Designing a minibinder against PhnA

The site on the bacterial protein PhnA posed a problem of mixed chemistry. Acidic side chains and arginines lay close to methionines, a valine and a loop of small residues, so a binder had to meet both signs of charge and a nonpolar surface within one patch.

Target sequence: MVVKDSNGNQLNDGDSVSVIKDLSPKGAPTIKRGTKVKIRLTDNEEEVEGKVNGSMMVLRVEFLKKL

Starting binder, 87 residues: MSFEEYRELMMERKIAALFEFKRIADAGDEKGAIELLMNHLREAAKISRKAMKESSDPAEVLAFHLSNEKNAIKLAKRYLKELRENQ

Backbone model:
């Protein structure tokens, strides 16, 4: 399984990404465009996890850019 | 509902459920967090069964459902393990 960011670049555990647009997950605070997140992989190629403002969040890779 | 709309719905539901799961677990109510996840799984199954009935390819709906919800369970378990390790 290969996980790729919004530009097709491969993502791995420990990579840093930036959020490419504001994200408003239901029940959670808005994640602002440009927020930097250190990620770890899940078993789903369309998602990663990362800590955002103290909370471990699931993030869709289509909204992420590898730094 | 198209398969793409179904996928989007189920991923967004999972993300929201996991956020609530973690919030409840952080408050010290592990039993309540597990109950929330169980309710999520029951509702996800209902939505997926309906989507399979409406789909020209029920197998792809089933495959996505299983993958998505197994991932939800894995991430919830990983979080509880980490929470216990940090307390």
């Amino acid at each position: 399984m290969v996980v790729k960011d919004s530009n097709g670049n491969q993502l791995n555990d420990g990579d840093s990404v930036s959020v490419i647009k504001d994200l408003s997950p239901k029940g959670a605070p808005t994640i602002k465009r440009g927020t930097k997140v250190k990620i770890r992989l899940t078993d789903n190629e369309e998602e990663v996890e990362g800590k955002v403002n103290g909370s471990m969040m699931v993030l869709r890779v289509e909204f992420l850019k590898k730094l | 509902m198209s398969f793409e709309e179904y996928r989007e719905l189920m991923m967004e539901r999972k993300i929201a459920a996991l956020f609530e799961f973690k919030r409840i677990a952080d408050a010290g109510d592990e039993k309540g967090a597990i109950e929330l996840l169980m309710n999520h799984l029951r509702e996800a199954a209902k939505i997926s069964r309906k989507a399979m009935k409406e789909s020209s390819d029920p197998a792809e709906v089933l495959a996505f459902h299983l993958s998505n919800e197994k991932n939800a369970i894995k991430l919830a378990k990983r979080y509880l393990k980490e929470l216990r390790e940090n307390q």

All structures and outcomes here were predicted by a model, and experiments might show something different.

The starting binder met the target with helices 1 and 3. On helix 1, Ile15, Ala16 and Phe19 lay against the target among several salt bridges, while helix 3 reached the stretch from target Arg40 to Glu49. Each mutant was made from the best design so far, called the reference, and compared with it.

1. Changing binder arginine 7 to glutamate and arginine 78 to valine lowered predicted affinity. Arg7 on helix 1 had formed a salt bridge with target Glu46. Arg78 on helix 3 had formed another with target Glu49 and a hydrogen bond to the backbone of Leu41. The mutant could not be placed reliably on the target. Reversing one charge and removing the other plausibly cost these links, but neither edit was tested alone.

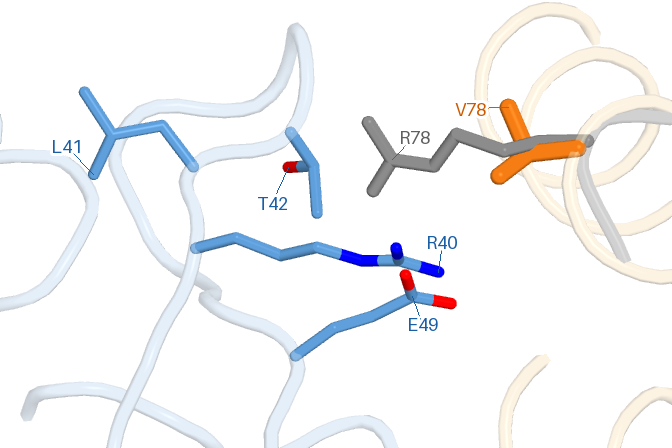
Arginine 78 to valine, overlaid on the reference pose near target Arg40, Leu41 and Glu49, with the old side chain gray, the new one orange and target residues blue. Throughout, dashed lines are the polar contacts of just the one model drawn; only those that persist from model to model count as bonds in the text.

2. With methionine 11 to lysine and asparagine 71 to arginine, the binder came out behind in the prediction. Met11 on helix 1 had rested against target Glu46 and Arg60, while Asn71 on helix 3 had only grazed target Thr42, Asp43, Asn44 and Glu47. No dependable arrangement of the new complex emerged, so the contacts did not explain the loss.

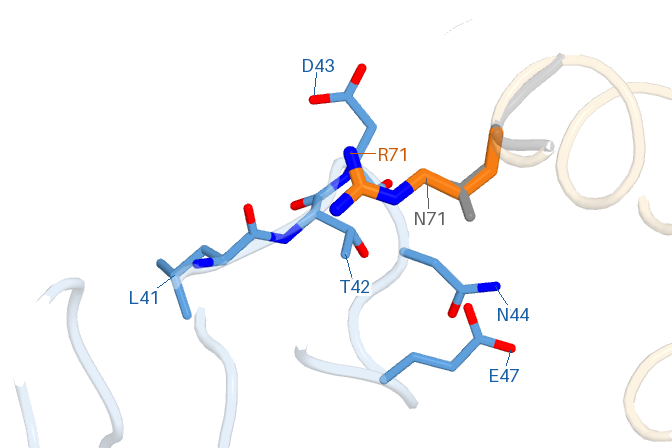
Asparagine 71 to arginine, overlaid on the reference pose near target Thr42, Asp43, Asn44 and Glu47.

3. The edits phenylalanine 19 to arginine and lysine 74 to proline made the design less likely to bind, by the model. The ring of Phe19 on helix 1 had covered target Gly27, Ala28, Pro29, Ser55 and Met57, and binder Lys74 had paired with target Asp43. The mutant's position was uncertain. A charge on that mostly nonpolar patch could have been responsible, as could a proline disturbing helix 3.

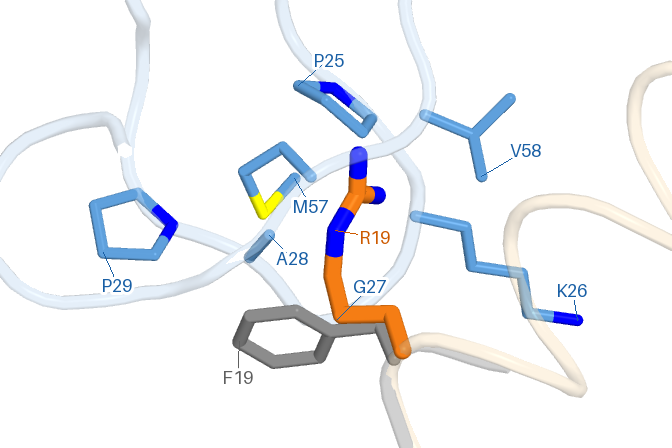
Phenylalanine 19 to arginine, overlaid on the reference pose near target Gly27, Ala28, Pro29 and Met57.

4. For methionine 11 to arginine alone, predicted affinity was much higher, and this mutant became the reference. Arg11 formed a salt bridge with target Glu46, which binder Arg7 gave up. Like the methionine, it lay against target Arg60, though now with like charges close together. Position 11 may have been the better place from which to reach Glu46, enough to outweigh that repulsion.

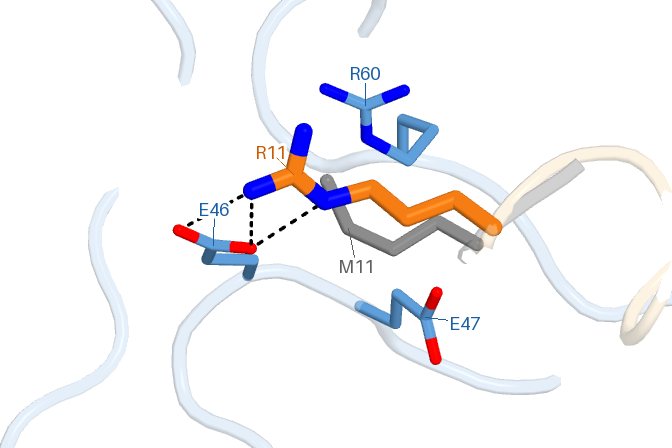
Methionine 11 to arginine, with target Glu46, Glu47 and Arg60.

5. Phenylalanine 19 to asparagine, together with asparagine 71 to leucine, put the mutant far behind the new reference in the prediction. The first edit removed the ring from target Gly27, Ala28, Pro29 and Met57, and the second put a nonpolar side chain where Asn71 had skirted a polar, acidic stretch. The model settled on no trustworthy complex, leaving the new contacts unknown.

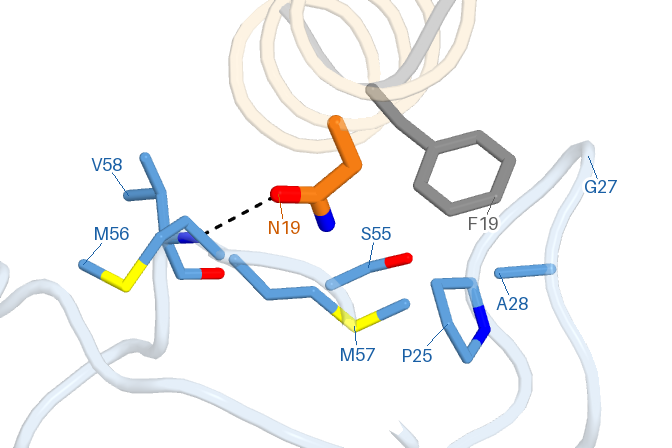
Phenylalanine 19 to asparagine, with target Gly27, Ala28, Met57 and Val58.

6. On its own, phenylalanine 19 to asparagine sharply decreased predicted affinity. Again the binder could not be docked with confidence, so this edit was enough for a large loss without Leu71. A small polar amide was probably a poor substitute for a broad ring spanning the target's loop and Met57.

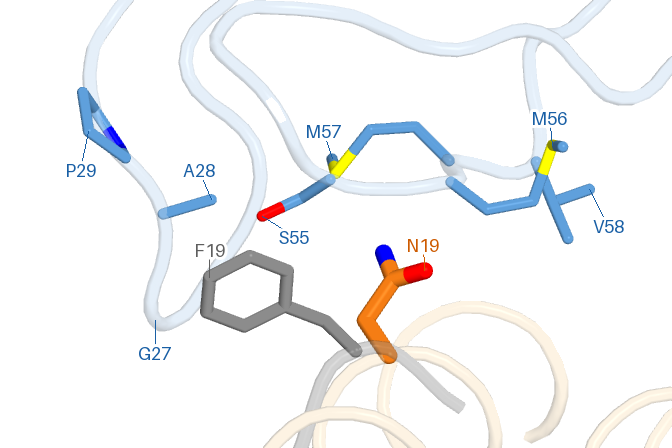
Phenylalanine 19 to asparagine, beside target Gly27, Ala28, Pro29 and Met57.

7. After the edit tyrosine 6 to phenylalanine, predicted affinity was about the same, and the reference was kept. Neither ring made lasting contact with the target from this helix 1 position, so the hydroxyl apparently mattered little to the interface.

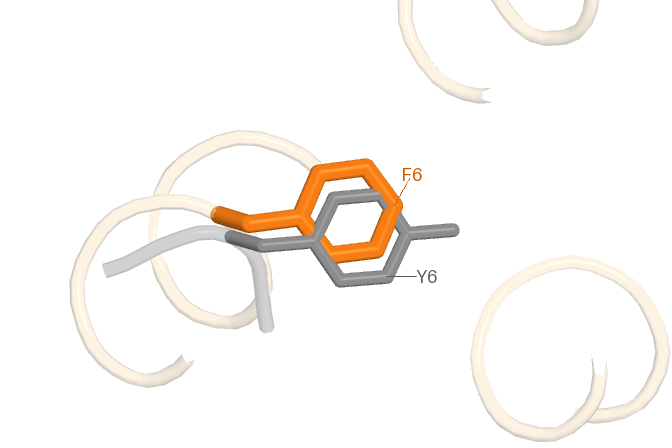
Tyrosine 6 to phenylalanine, with no target residue near enough to be drawn.

8. Lysine 22 to tyrosine and tyrosine 79 to histidine brought the mutant out far ahead in the prediction, and both edits joined Arg11 in the reference. Lys22 on helix 1 had made a salt bridge with target Glu49, touched Met56 and hydrogen-bonded to its backbone. Tyr22 instead hydrogen-bonded to Glu49 and lay against both Met56 and Met57. On helix 3, His79 settled against target Met56, which Tyr79 had hardly reached, while binder Arg11 no longer rested on target Arg60. Better coverage of the methionines was a likely cause, though the credit could not be divided between the edits.

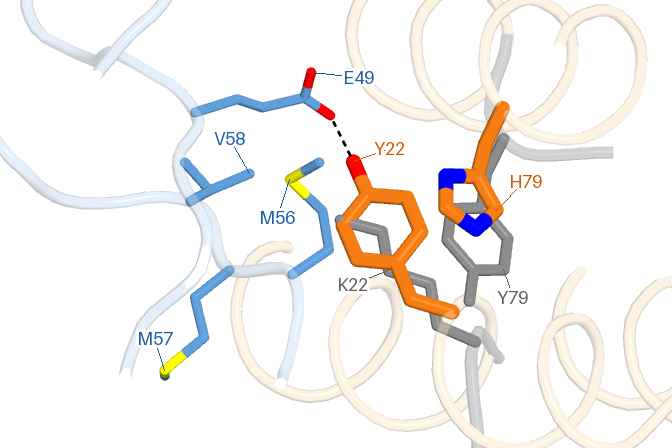
Lysine 22 to tyrosine and tyrosine 79 to histidine, with target Glu49, Met56, Met57 and Val58.

9. Combining phenylalanine 19 to asparagine with lysine 81 to arginine left the design much less likely to bind, by the model. Asn19 still touched target Met57 and added a hydrogen bond to the backbone of Val58, but lost the ring's contacts with Gly27 and Ala28. Binder position 81 had no steady partner before or after. Elsewhere, binder Glu12 paired with target Arg60, and binder Ile15 and Leu18 met target Glu47 and Val58 respectively, evidently without compensating.

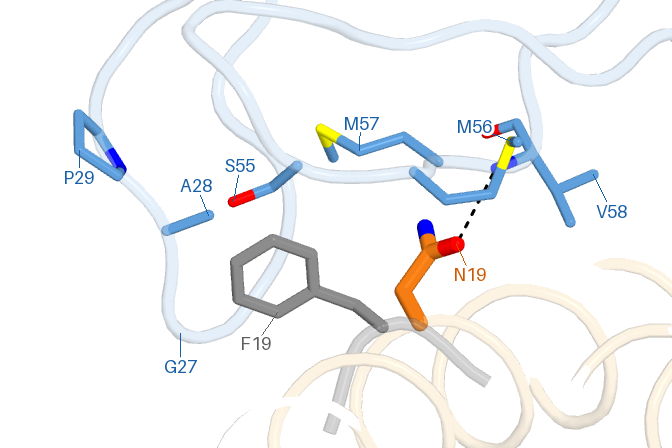
Phenylalanine 19 to asparagine, near target Gly27, Ala28, Met57 and Val58.

10. When phenylalanine 19 to asparagine was the only edit to this reference, predicted affinity was far lower. Asn19 again traded the target's loop for a hydrogen bond to the Val58 backbone. Binder Arg11 gained packing against target Glu46 and Arg60, and binder Glu12 a salt bridge to Arg60. Covering the loop appeared to be worth more than all these additions.

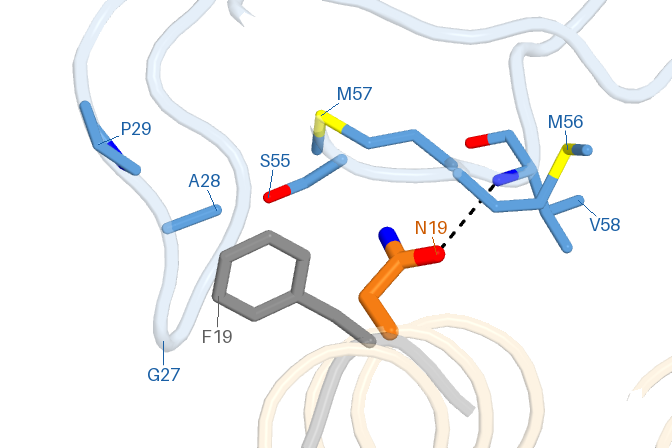
Phenylalanine 19 to asparagine, with target Gly27 through Pro29 and Ser55 through Val58.

11. Changing glutamate 82 to leucine decreased predicted affinity. Glu82 on helix 3 had formed a salt bridge with target Arg40, which the leucine only brushed. Loss of the charge pair was the likely cause, and a new contact between binder Phe19 and target Ser55 did not make up for it.

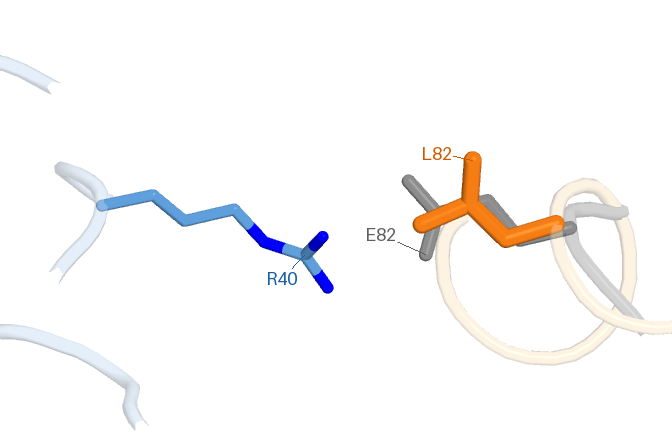
Glutamate 82 to leucine, with target Arg40.

12. The mutant carrying phenylalanine 19 to asparagine and alanine 59 to glutamate came out far behind in the prediction. Position 59 on helix 3 made no sustained contact with either side chain. Asn19 touched target Met57 and bonded to the Val58 backbone, and binder Glu12, Ile15 and Leu18 gained the same contacts as in mutant 9. The missing ring was probably explanation enough.

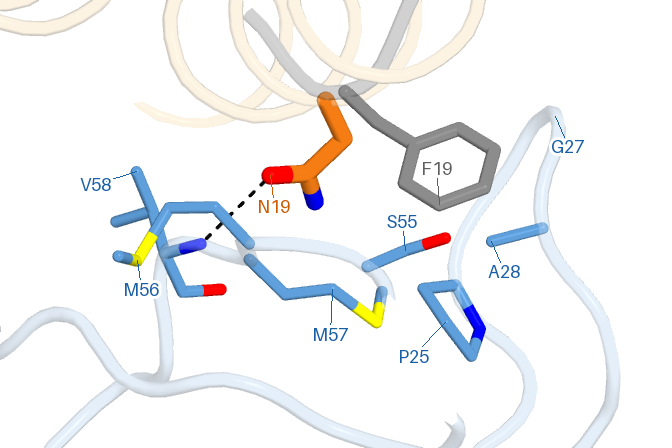
Phenylalanine 19 to asparagine, with target Pro25, Gly27, Ala28, Met57 and Val58.

13. With leucine 75 to aspartate, predicted affinity decreased greatly. Leu75 on helix 3 had sat against target Thr42 and Glu49. Asp75 still reached Thr42 but placed a negative charge near target Glu47 and Glu49, suggesting that repulsion had replaced useful packing.

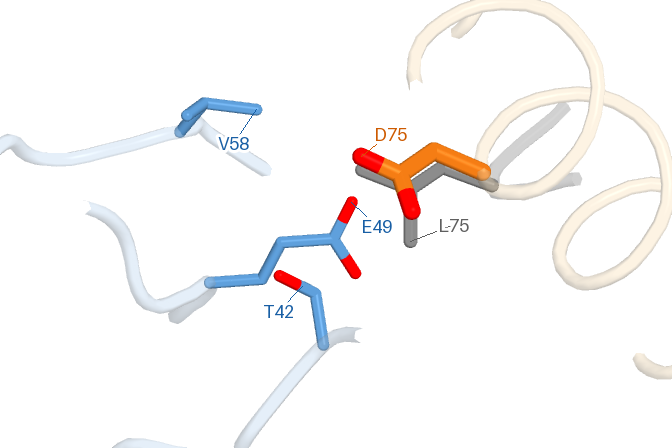
Leucine 75 to aspartate, with target Thr42, Glu49 and Val58.

14. Arginine 11 to aspartate plus leucine 75 to phenylalanine made the design far less likely to bind, by the model, which found no reliable placement for it. The first edit put an acid where Arg11 had paired with target Glu46, and the second put a bulkier group where Leu75 had fitted against target Thr42 and Glu49. Repulsion, crowding or both could have contributed.

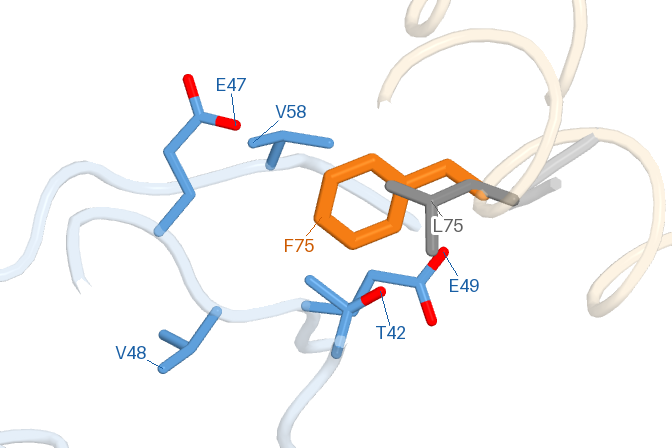
Leucine 75 to phenylalanine, with target Thr42, Glu47, Glu49 and Val58.

15. For phenylalanine 19 to methionine with glutamate 82 to phenylalanine, predicted affinity was much lower. How the mutant sat on the target was unresolved. Methionine kept position 19 nonpolar but lacked the flat ring that had met target Gly27, Ala28 and Met57, and Phe82 could not form a salt bridge with target Arg40. Since removing that acid had already been costly, methionine could not be judged separately.

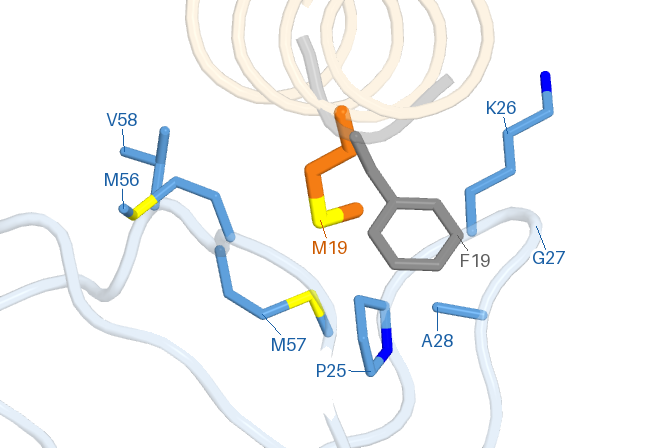
Phenylalanine 19 to methionine, with target Lys26, Gly27, Ala28 and Met57.

16. Tyrosine 22 to phenylalanine and asparagine 71 to arginine left the mutant behind in the prediction. Phe22 stayed against target Met56 but lost the hydrogen bond to Glu49 and the contact with Met57. Binder Asn71 had hydrogen-bonded to target Asp43 in this reference, whereas Arg71 made a salt bridge to it and leaned on Asn44. The lost hydroxyl may have mattered, but Arg71 had also been part of losing mutant 2 and could have carried its own cost.

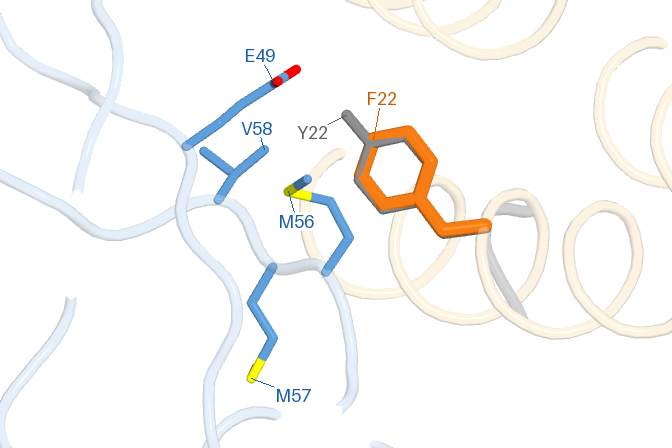
Tyrosine 22 to phenylalanine, with target Glu49, Met56, Met57 and Val58.

The best design overall was mutant 8, which carried methionine 11 to arginine, lysine 22 to tyrosine and tyrosine 79 to histidine. Its predicted affinity was far higher than that of the start, and its interface was modelled with confidence.

Final binder: MSFEEYRELMRERKIAALFEFYRIADAGDEKGAIELLMNHLREAAKISRKAMKESSDPAEVLAFHLSNEKNAIKLAKRHLKELRENQ

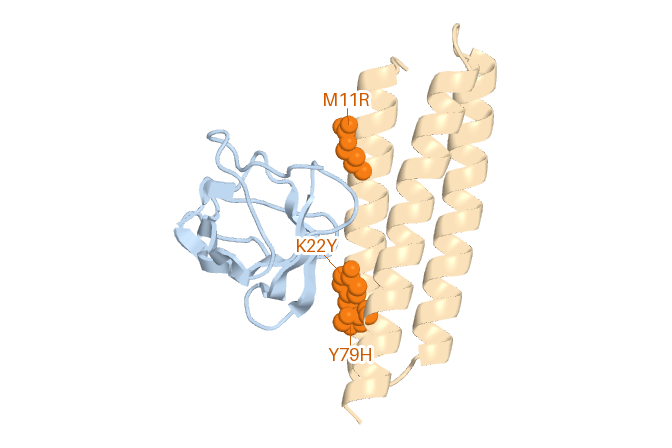
The whole final complex, with the target pale blue, the binder pale orange and the side chains that differ from the start as orange spheres.

On the nonpolar part of the site, the predictions favored phenylalanine at binder position 19, covering target Gly27, Ala28 and Met57. They also favored Tyr22 and His79 as a pair against the target's methionines, with the tyrosine hydrogen-bonded to Glu49. Among the charged residues, they favored arginine at binder position 11 for target Glu46, an acid at 82 for target Arg40, and an uncharged leucine at 75 against target Thr42 and Glu49. Binder Glu8, Lys14, Ile15, Ala16, Asn71, Lys74 and Arg78 completed the interface, though none was tested alone. The clearest things to avoid, by the model, were a small polar residue such as asparagine at 19, a negative charge at 75 and loss of the acid at 82.